# Minibinder substitutions against a Kre9/Knh1-like domain

The target is the yeast cell wall synthesis Kre9/Knh1-like N-terminal domain-containing protein from Agaricales.

Target sequence: MFNKIALVAAVLSPLVHALTLNTPASAVATEPLLVTWSTTPGDQPFSLELANSGSGEQIALANNVNPADESITVTLPNVSGGGFTLEAVNFGDNADVFATSAPFSISAPPS

Starting binder: SSEEIKEFLEEMMEKLEEAIEEVGDEDEEKAEKYRKLLDLAEQNRKFYAGGNGEQIEEYFEQKFEYISQ

Co-folded model of the target and the binder:
Amino acid sequence: MFNKIALVAAVLSPLVHALTLNTPASAVATEPLLVTWSTTPGDQPFSLELANSGSGEQIALANNVNPADESITVTLPNVSGGGFTLEAVNFGDNADVFATSAPFSISAPPS
Amino acid sequence: SSEEIKEFLEEMMEKLEEAIEEVGDEDEEKAEKYRKLLDLAEQNRKFYAGGNGEQIEEYFEQKFEYISQ
């Protein structure tokens, strides 16, 4: 009776969209950055963007990323400061955000 | 150069605006995908200061092609 368990959802499944972007520990403008994440089976290809809600910046980094790779190296744009996040969005639908990192800083490039 | 990438983005914005008009009311989901990409192109043009221009060009070309299929 009970399919309270419909609620099964509560028991078994709700985290299948658990793509989780790791927050970079060190990031330098114009240099390569290794981006890593954890993924679960069934996660979809995504695009990677650099965002800063304080400044309004949103800059494209990578496209059609295979989540099973669990990492990608991208070249950072020439931006620096705090408050940057990485965002993974559905490759086929940019309105569908899969993950956002915690905020991090980008250092100015060495002179 | 930053100027070359900003010019690329202006051209991409024009292509996106034309694609949105061509779709019209017939496929609102596709039109919305173009509009989101247009907004991102505007953001990249506004804020781009160098450093990853080839990545930007490839990003927008691939997205535009994908939506257009």

All structures and binding effects here are computed predictions, not laboratory measurements.

## Design 1: p.Gln43Leu and p.Gly50Thr

How do these substitutions affect the predicted favourability of binding?

Result: It falls sharply, and the variant cannot be placed reliably. In the starting binder, Gln43 in helix 2 only grazes target Gly56 and Gln58, while the loop residue Gly50 makes a backbone hydrogen bond with target Asn78. Branched threonine may resist the loop shape that glycine allows.

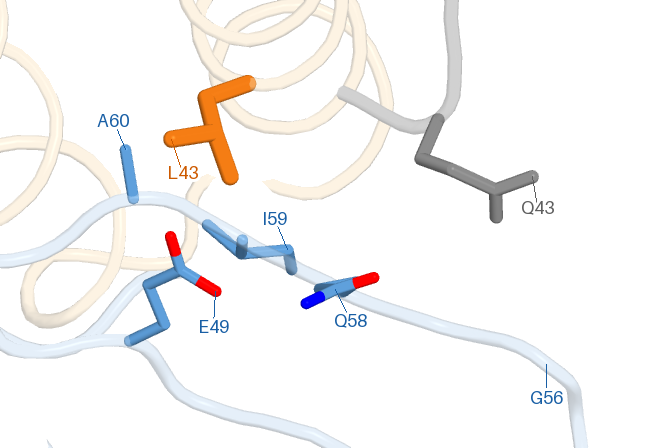
p.Gln43Leu overlaid on the earlier pose near target Gly56 and Gln58, with the old side chain gray, the new one orange and target residues blue. In every panel, a dashed line is a polar contact in that particular model; a bond that most other predictions lack is treated as absent in the text.

## Design 2: p.Asn52Phe and p.Gln62Asp

What affinity change is expected for this variant?

Result: A decrease, with no dependable pose. The binder's loop residue Asn52 hydrogen-bonds to the backbone of target Ala60 and rests against target Thr75 and Pro77. Phenylalanine is bulkier and cannot supply that bond. Binder Gln62, in helix 3, only brushes target Asn63.

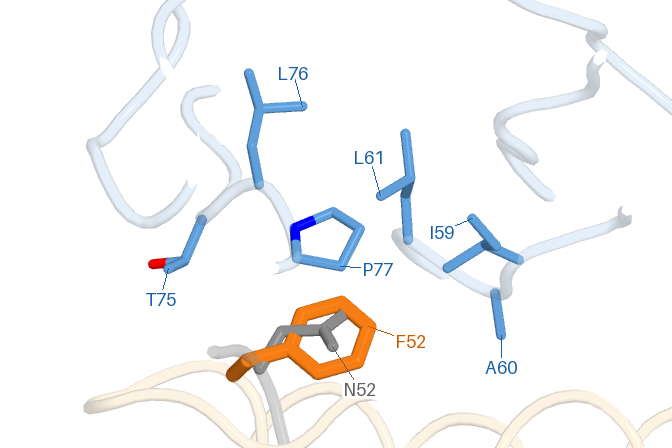
p.Asn52Phe with target Ala60, Thr75 and Pro77.

## Design 3: p.Asn44Gln and p.Asn52Phe

Is this pair predicted to make the binder stickier?

Result: No, far less sticky, and its placement is uncertain. Binder Asn44, in helix 2, hydrogen-bonds to the backbone of target Gln58 and Ala60. Glutamine keeps the amide but may overshoot this strand. Design 2 shares Phe52 and suffers less, suggesting that Gln44 costs more than Asp62.

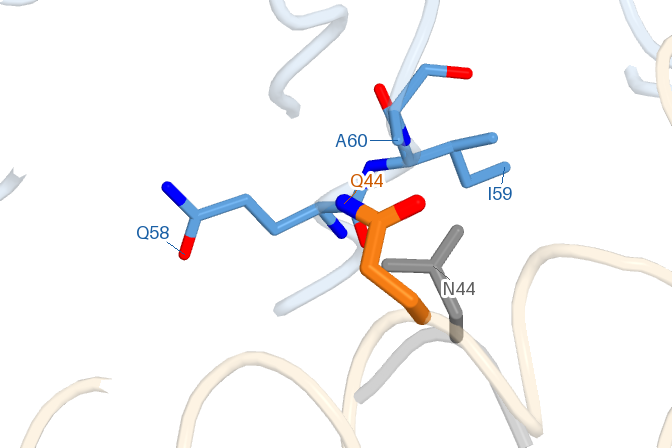
p.Asn44Gln overlaid on the earlier pose beside target Gln58, Ile59 and Ala60.

## Design 4: p.Lys36Arg and p.Lys63Arg

What do these substitutions do to modelled binding?

Result: They enhance it, and this design becomes the current lead. In binder helix 3, Lys63 hydrogen-bonds to target Ser47, Asn94 and the Phe91 backbone. Arg63 keeps the Asn94 bond and gains a salt bridge with target Glu49, plausibly through its longer reach. In helix 2, Lys36 lies against target Ala95, whereas Arg36 only skims target Asp93 and Asn94. Arg63 looks the likelier contributor, but neither is tested alone.

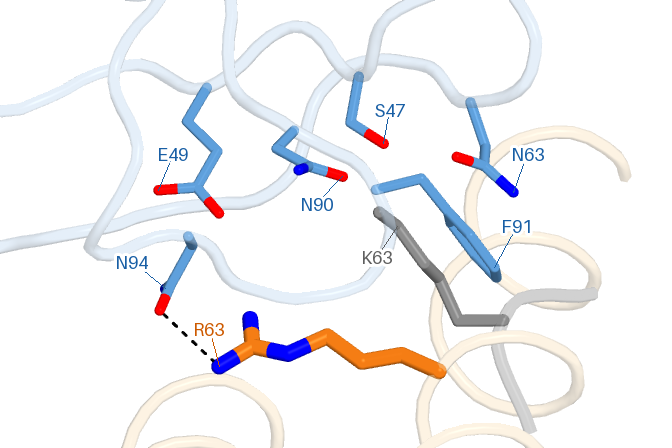
p.Lys63Arg with target Ser47, Glu49, Phe91 and Asn94.

## Design 5: p.Gly51Leu and p.Arg63Glu

What is the predicted binding outcome of this pair?

Result: A large reduction from the current lead, with no reliable pose. Glutamate at binder position 63 would turn the salt bridge with target Glu49 into a meeting of like charges. Leucine also adds bulk to the binder's loop, where Gly51 just reaches target Thr75.

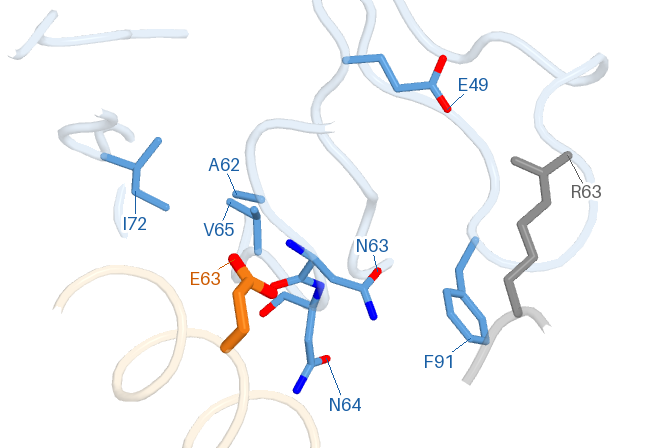
p.Arg63Glu overlaid on the earlier pose near target Glu49, Asn63 and Phe91.

## Design 6: p.Gln55Val and p.Ile56Val

How does the computed favourability of binding respond?

Result: It drops steeply. In binder helix 3, Val55 still meets target Ala62 but cannot make Gln55's hydrogen bond to the backbone of target Asn63. Val56 loses isoleucine's faint contact with target Ala60. Binder Phe47 also loses its backbone bond with target Asn78, suggesting a wider shift.

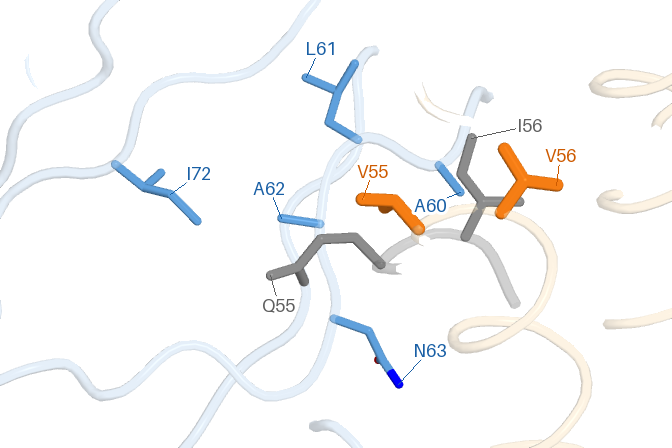
p.Gln55Val and p.Ile56Val with target Ala60, Ala62 and Asn63.

## Design 7: p.Asn44Lys and p.Phe47Glu

What is the expected effect on affinity?

Result: A large decrease, with no trustworthy placement. In the current lead, Asn44 bonds to the backbone of target Ala60, and Phe47, also in helix 2, covers target Ile59 and Val79. Lysine may be too long for the first role, while glutamate would put a charge against hydrophobic side chains.

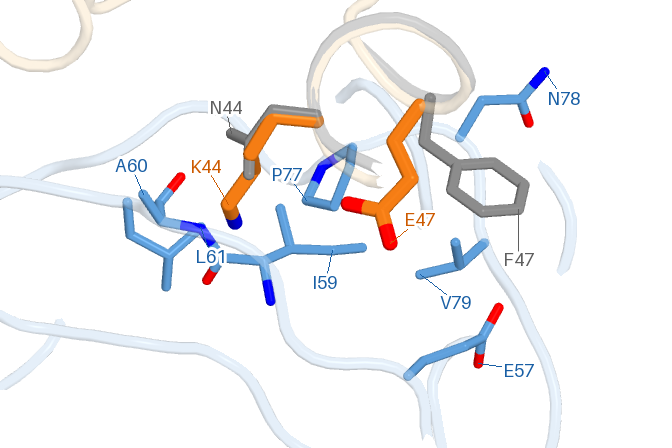
p.Phe47Glu and p.Asn44Lys overlaid on the earlier pose near target Ile59, Ala60 and Val79.

## Design 8: p.Ala49Asp and p.Asn52Lys

Should this pair make the modelled binder stickier?

Result: No, much less sticky, and the pose is unresolved. Binder Ala49 sits against target Thr30 and Pro77, while Asn52 now touches target Val74 and bonds to the Thr75 backbone. Larger, charged side chains may be hard to fit and hydrate where this loop meets the target.

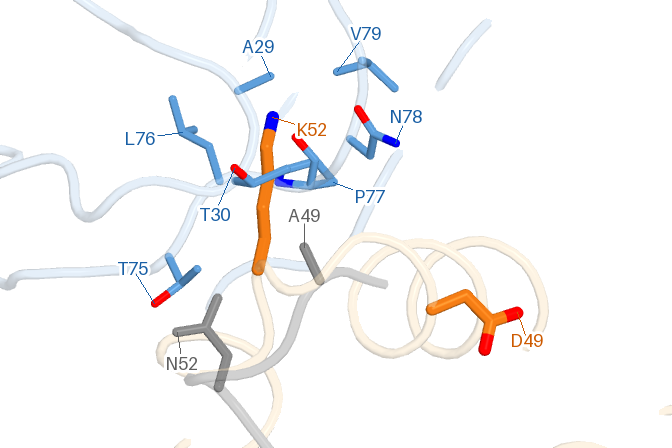
p.Asn52Lys and p.Ala49Asp overlaid on the earlier pose near target Thr30, Thr75 and Pro77.

## Design 9: p.Leu40Phe and p.Gly51Val

What do these substitutions do to predicted binding?

Result: They impair it severely. In binder helix 2, Phe40 keeps leucine's contacts with target Gln58 and Ile59 and adds target Glu49 and Ala60. Val51 grazes the target from Thr75 to Asn78, but binder Ala49 leaves target Thr30 and Pro77. The extra bulk may displace the loop.

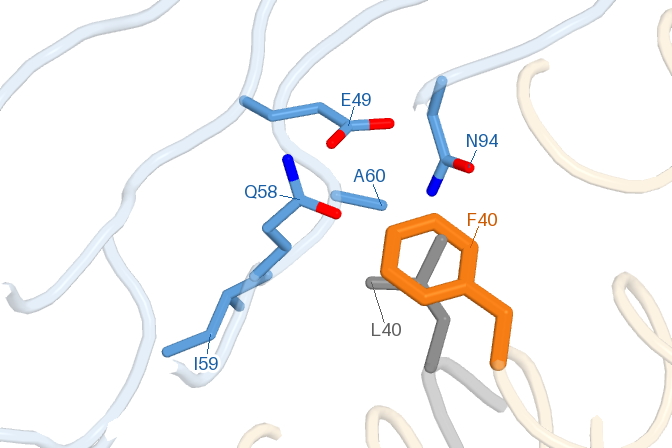
p.Leu40Phe with target Glu49, Gln58, Ile59 and Ala60.

## Design 10: p.Tyr59Trp and p.Gln62Glu

What binding outcome is computed for this pair?

Result: A large reduction. Binder Tyr59, in helix 3, lies across target Ser47, Glu49, Ala60 and Asn63 and hydrogen-bonds to Glu49. Trp59 bonds to target Asn63 and the Ala62 backbone instead, while Glu62 loses glutamine's bond to Asn63. The new bonds may not make up for losing the tyrosine hydroxyl.

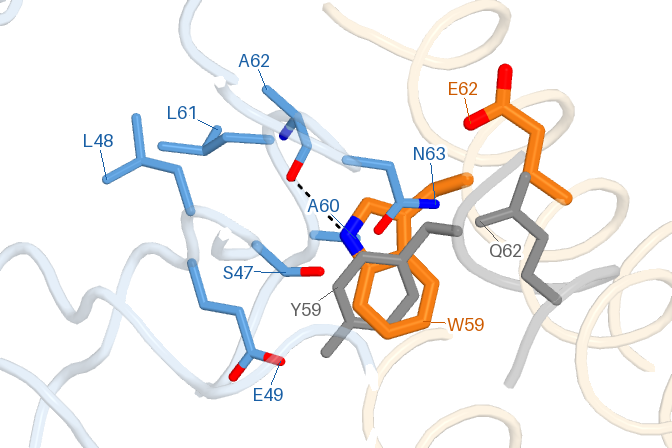
p.Tyr59Trp and p.Gln62Glu with target Ser47, Glu49, Ala62 and Asn63.

## Design 11: p.Leu40Val and p.Phe47His

How is the predicted favourability of binding affected?

Result: It rises greatly, so this design becomes the current lead, retaining both arginines. Binder Val40 reaches target Gln58 and Ile59 as leucine does, with less bulk. His47 gives up phenylalanine's contact with target Ile59, but keeps target Val79 and the backbone pairing with Asn78. Its polar ring adds a hydrogen bond to the Asn78 backbone, which may help secure this edge.

Elsewhere, binder Tyr59 gains a bond to target Asn94, and Arg63 gains one to target Ser47. Neither substitution can be credited separately.

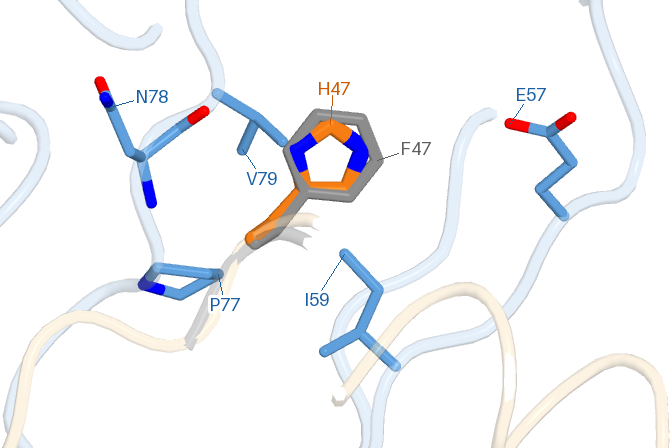
p.Phe47His with target Ile59, Asn78 and Val79.

## Design 12: p.Gly51Asn and p.Phe60Tyr

What change in affinity is expected?

Result: A large decrease from the current lead. Binder Asn51 only skims target Thr30, Thr75 and Leu76, and neighbouring Asn52 loses target Val74. In helix 3, Tyr60 loosens phenylalanine's contact with target Ala60. Polar and hydrophobic replacements of Gly51 both appear in poorer designs, hinting that the loop needs glycine's flexibility.

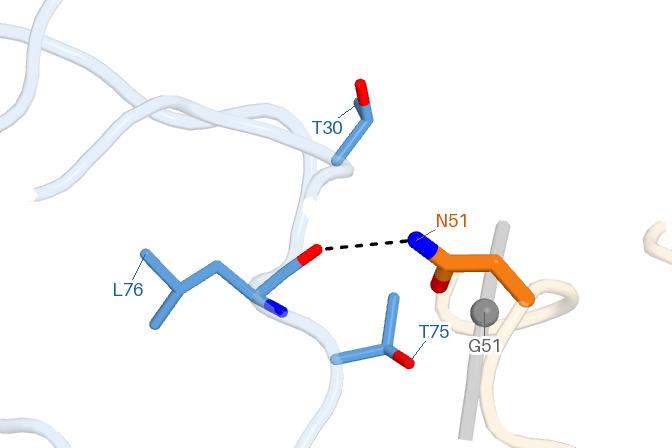
p.Gly51Asn near target Thr30, Thr75 and Leu76, with the old binder overlaid on the new pose.

## Design 13: p.His47Val and p.Gln55Lys

Does this pair make the binder stickier in the prediction?

Result: No, far less sticky. Binder Val47 keeps the backbone pairing with target Asn78 and adds contacts with target Ile59 and Pro77, but lacks histidine's side-chain bond. Lys55 exchanges target Asn63 for Ile72. Binder Tyr59 and Arg63 both lose their bonds to target Asn94, so hydrophobic contact apparently fails to offset the polar losses.

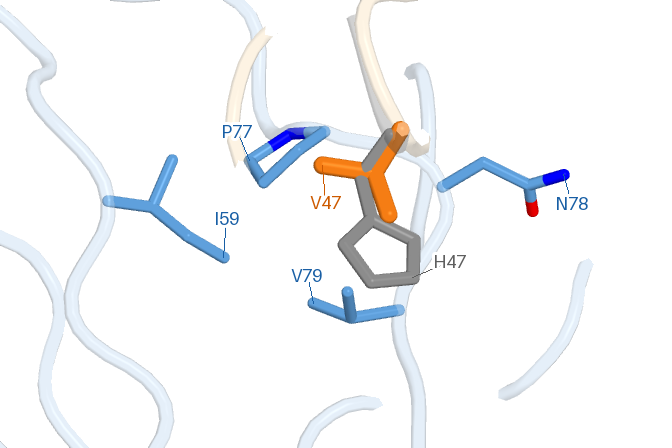
p.His47Val with target Ile59, Pro77, Asn78 and Val79.

## Design 14: p.Gln43Ala and p.Asn52Gly

What do these substitutions do to computed binding?

Result: They leave it about unchanged, and the current lead stays. Binder Ala43 touches target Glu57 just as glutamine does. Gly52 gives up asparagine's contacts with target Val74 and Thr75. Binder His47 trades its side-chain bond to the backbone of target Asn78 for one to target Glu57, which also gains a salt bridge with binder Lys46. These gains may balance the losses.

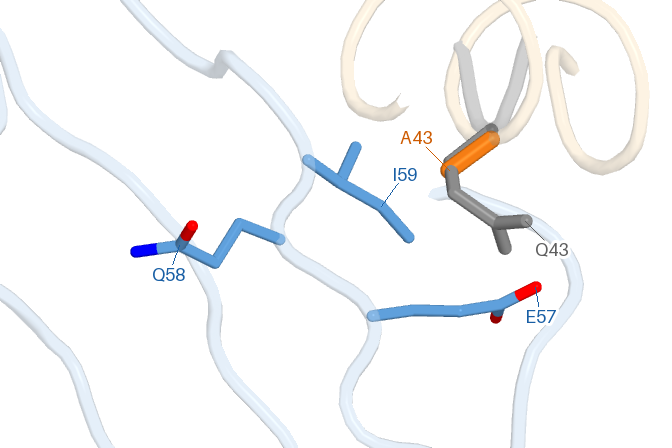
p.Gln43Ala with target Glu57, Gln58 and Ile59.

## Design 15: p.Ala49Val and p.Gln55Asn

What is the modelled binding outcome here?

Result: A large reduction. Binder Val49 keeps target Thr30 and adds Asn78, while the shorter Asn55 keeps target Ala62 but misses Asn63. Binder Glu58 and Tyr59 lose their bonds to target Asn63 and Asn94, respectively. Either modest size change could be unseating helix 3.

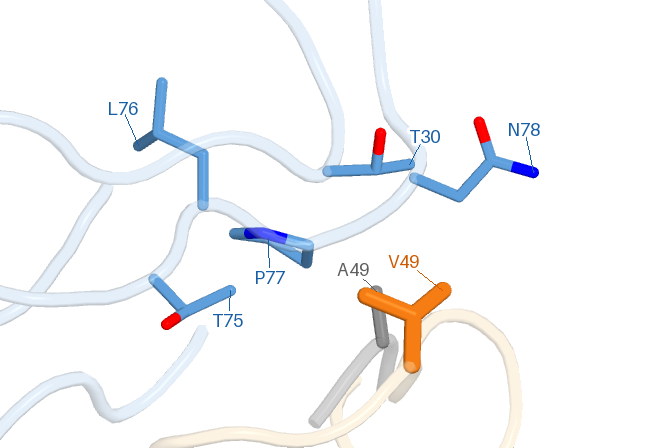
p.Ala49Val with target Thr30, Pro77 and Asn78.

## Design 16: p.Glu58Gln and p.Arg63Trp

What happens to the predicted favourability of binding?

Result: It falls sharply. In the current lead, Arg63 hydrogen-bonds to target Ser47, Asn94 and the backbone of Asn90 and Phe91. Trp63 lies against that loop but keeps only the Ser47 bond, so a ring seems a poor substitute for arginine's spread of donors. Binder Gln58, in helix 3, also loses glutamate's bond to target Asn63.

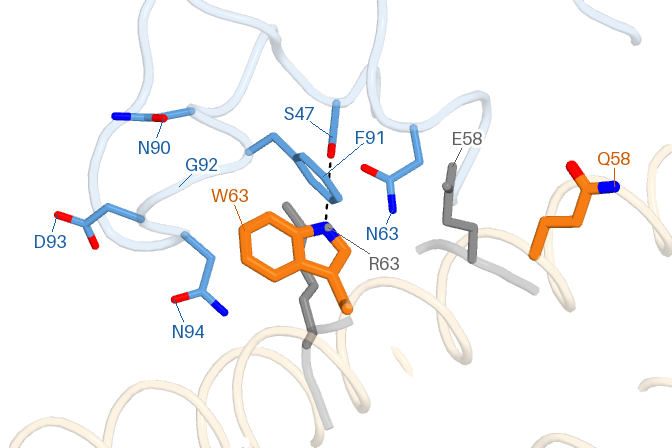
p.Arg63Trp and p.Glu58Gln with target Ser47, Asn63, Phe91 and Asn94.

## Design 17: p.Arg36Leu and p.Gln55Phe

What affinity change is expected from this pair?

Result: A decrease. Neither side chain at binder position 36 touches the target consistently. Phe55 extends glutamine's contacts to target Ala60 and Leu61, but binder Asn52 loses target Val74 and Thr75, and Val40 loses target Ile59. The ring may gain surface at its neighbours' expense.

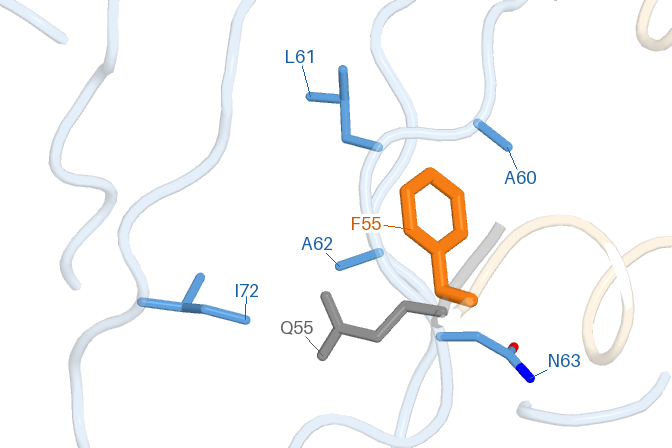
p.Gln55Phe with target Ala60, Leu61, Ala62 and Asn63.

## Design 18: p.His47Lys and p.Tyr59Leu

Is this variant predicted to be stickier?

Result: No, far less sticky, with no credible pose. Binder Leu59 cannot make tyrosine's hydrogen bonds to target Glu49 and Asn94. Lys47 replaces the compact ring beside target Asn78 and Val79 with a flexible, charged chain. Both ends of the interface are probably disturbed.

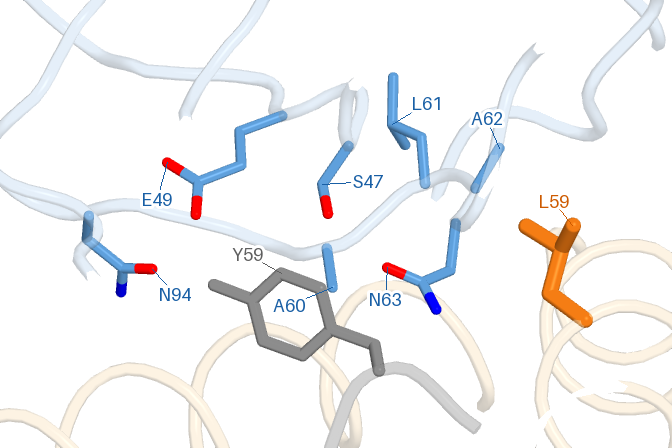
p.Tyr59Leu overlaid on the earlier pose near target Ser47, Glu49 and Asn94.

## The final design

Design 11 is the best overall, carrying p.Lys36Arg, p.Leu40Val, p.Phe47His and p.Lys63Arg. Its interface is modelled with confidence, and its predicted binding is far better than the starting binder's.

Final binder: SSEEIKEFLEEMMEKLEEAIEEVGDEDEEKAEKYRRLLDVAEQNRKHYAGGNGEQIEEYFEQRFEYISQ

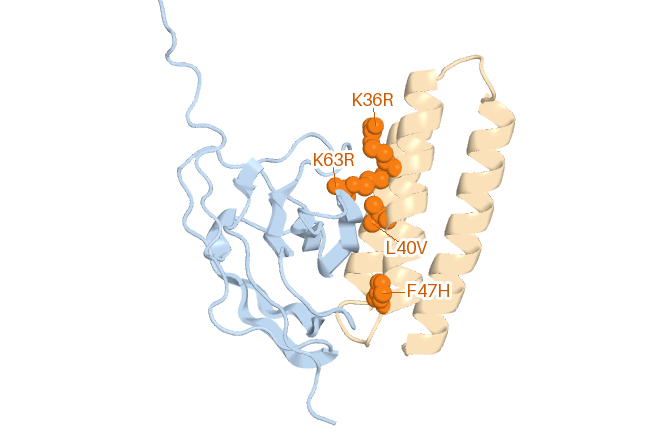
The final complex, with the target pale blue, the binder pale orange and side chains that differ from the start shown as orange spheres.

## What this target wants

Because the substitutions come in pairs, preferences at single positions are inferences.

In binder helix 3, the predictions favor Tyr59 and Arg63, whose hydrogen bonds serve the polar patch around target Ser47, Glu49, Asn94 and the Phe91 backbone. Gln55, Glu58 and Gln62 engage target Asn63, while Phe60 and Tyr66 provide aromatic cover for target Ala60 and Phe91, respectively.

In helix 2, they favor a compact hydrophobic residue at 40, a short amide at 44 for the backbone of target Ala60, and histidine's polar ring at 47 beside target Asn78 and Val79. The binder's loop fares best with small residues: Ala49, Gly50, Gly51 and Asn52. Shrinking positions 43 and 52 together is tolerated.

The predictions argue against bulk or charge in that loop, lengthening position 44, placing an acid at 63 near target Glu49, and trading hydrogen bonds for broader hydrophobic contact.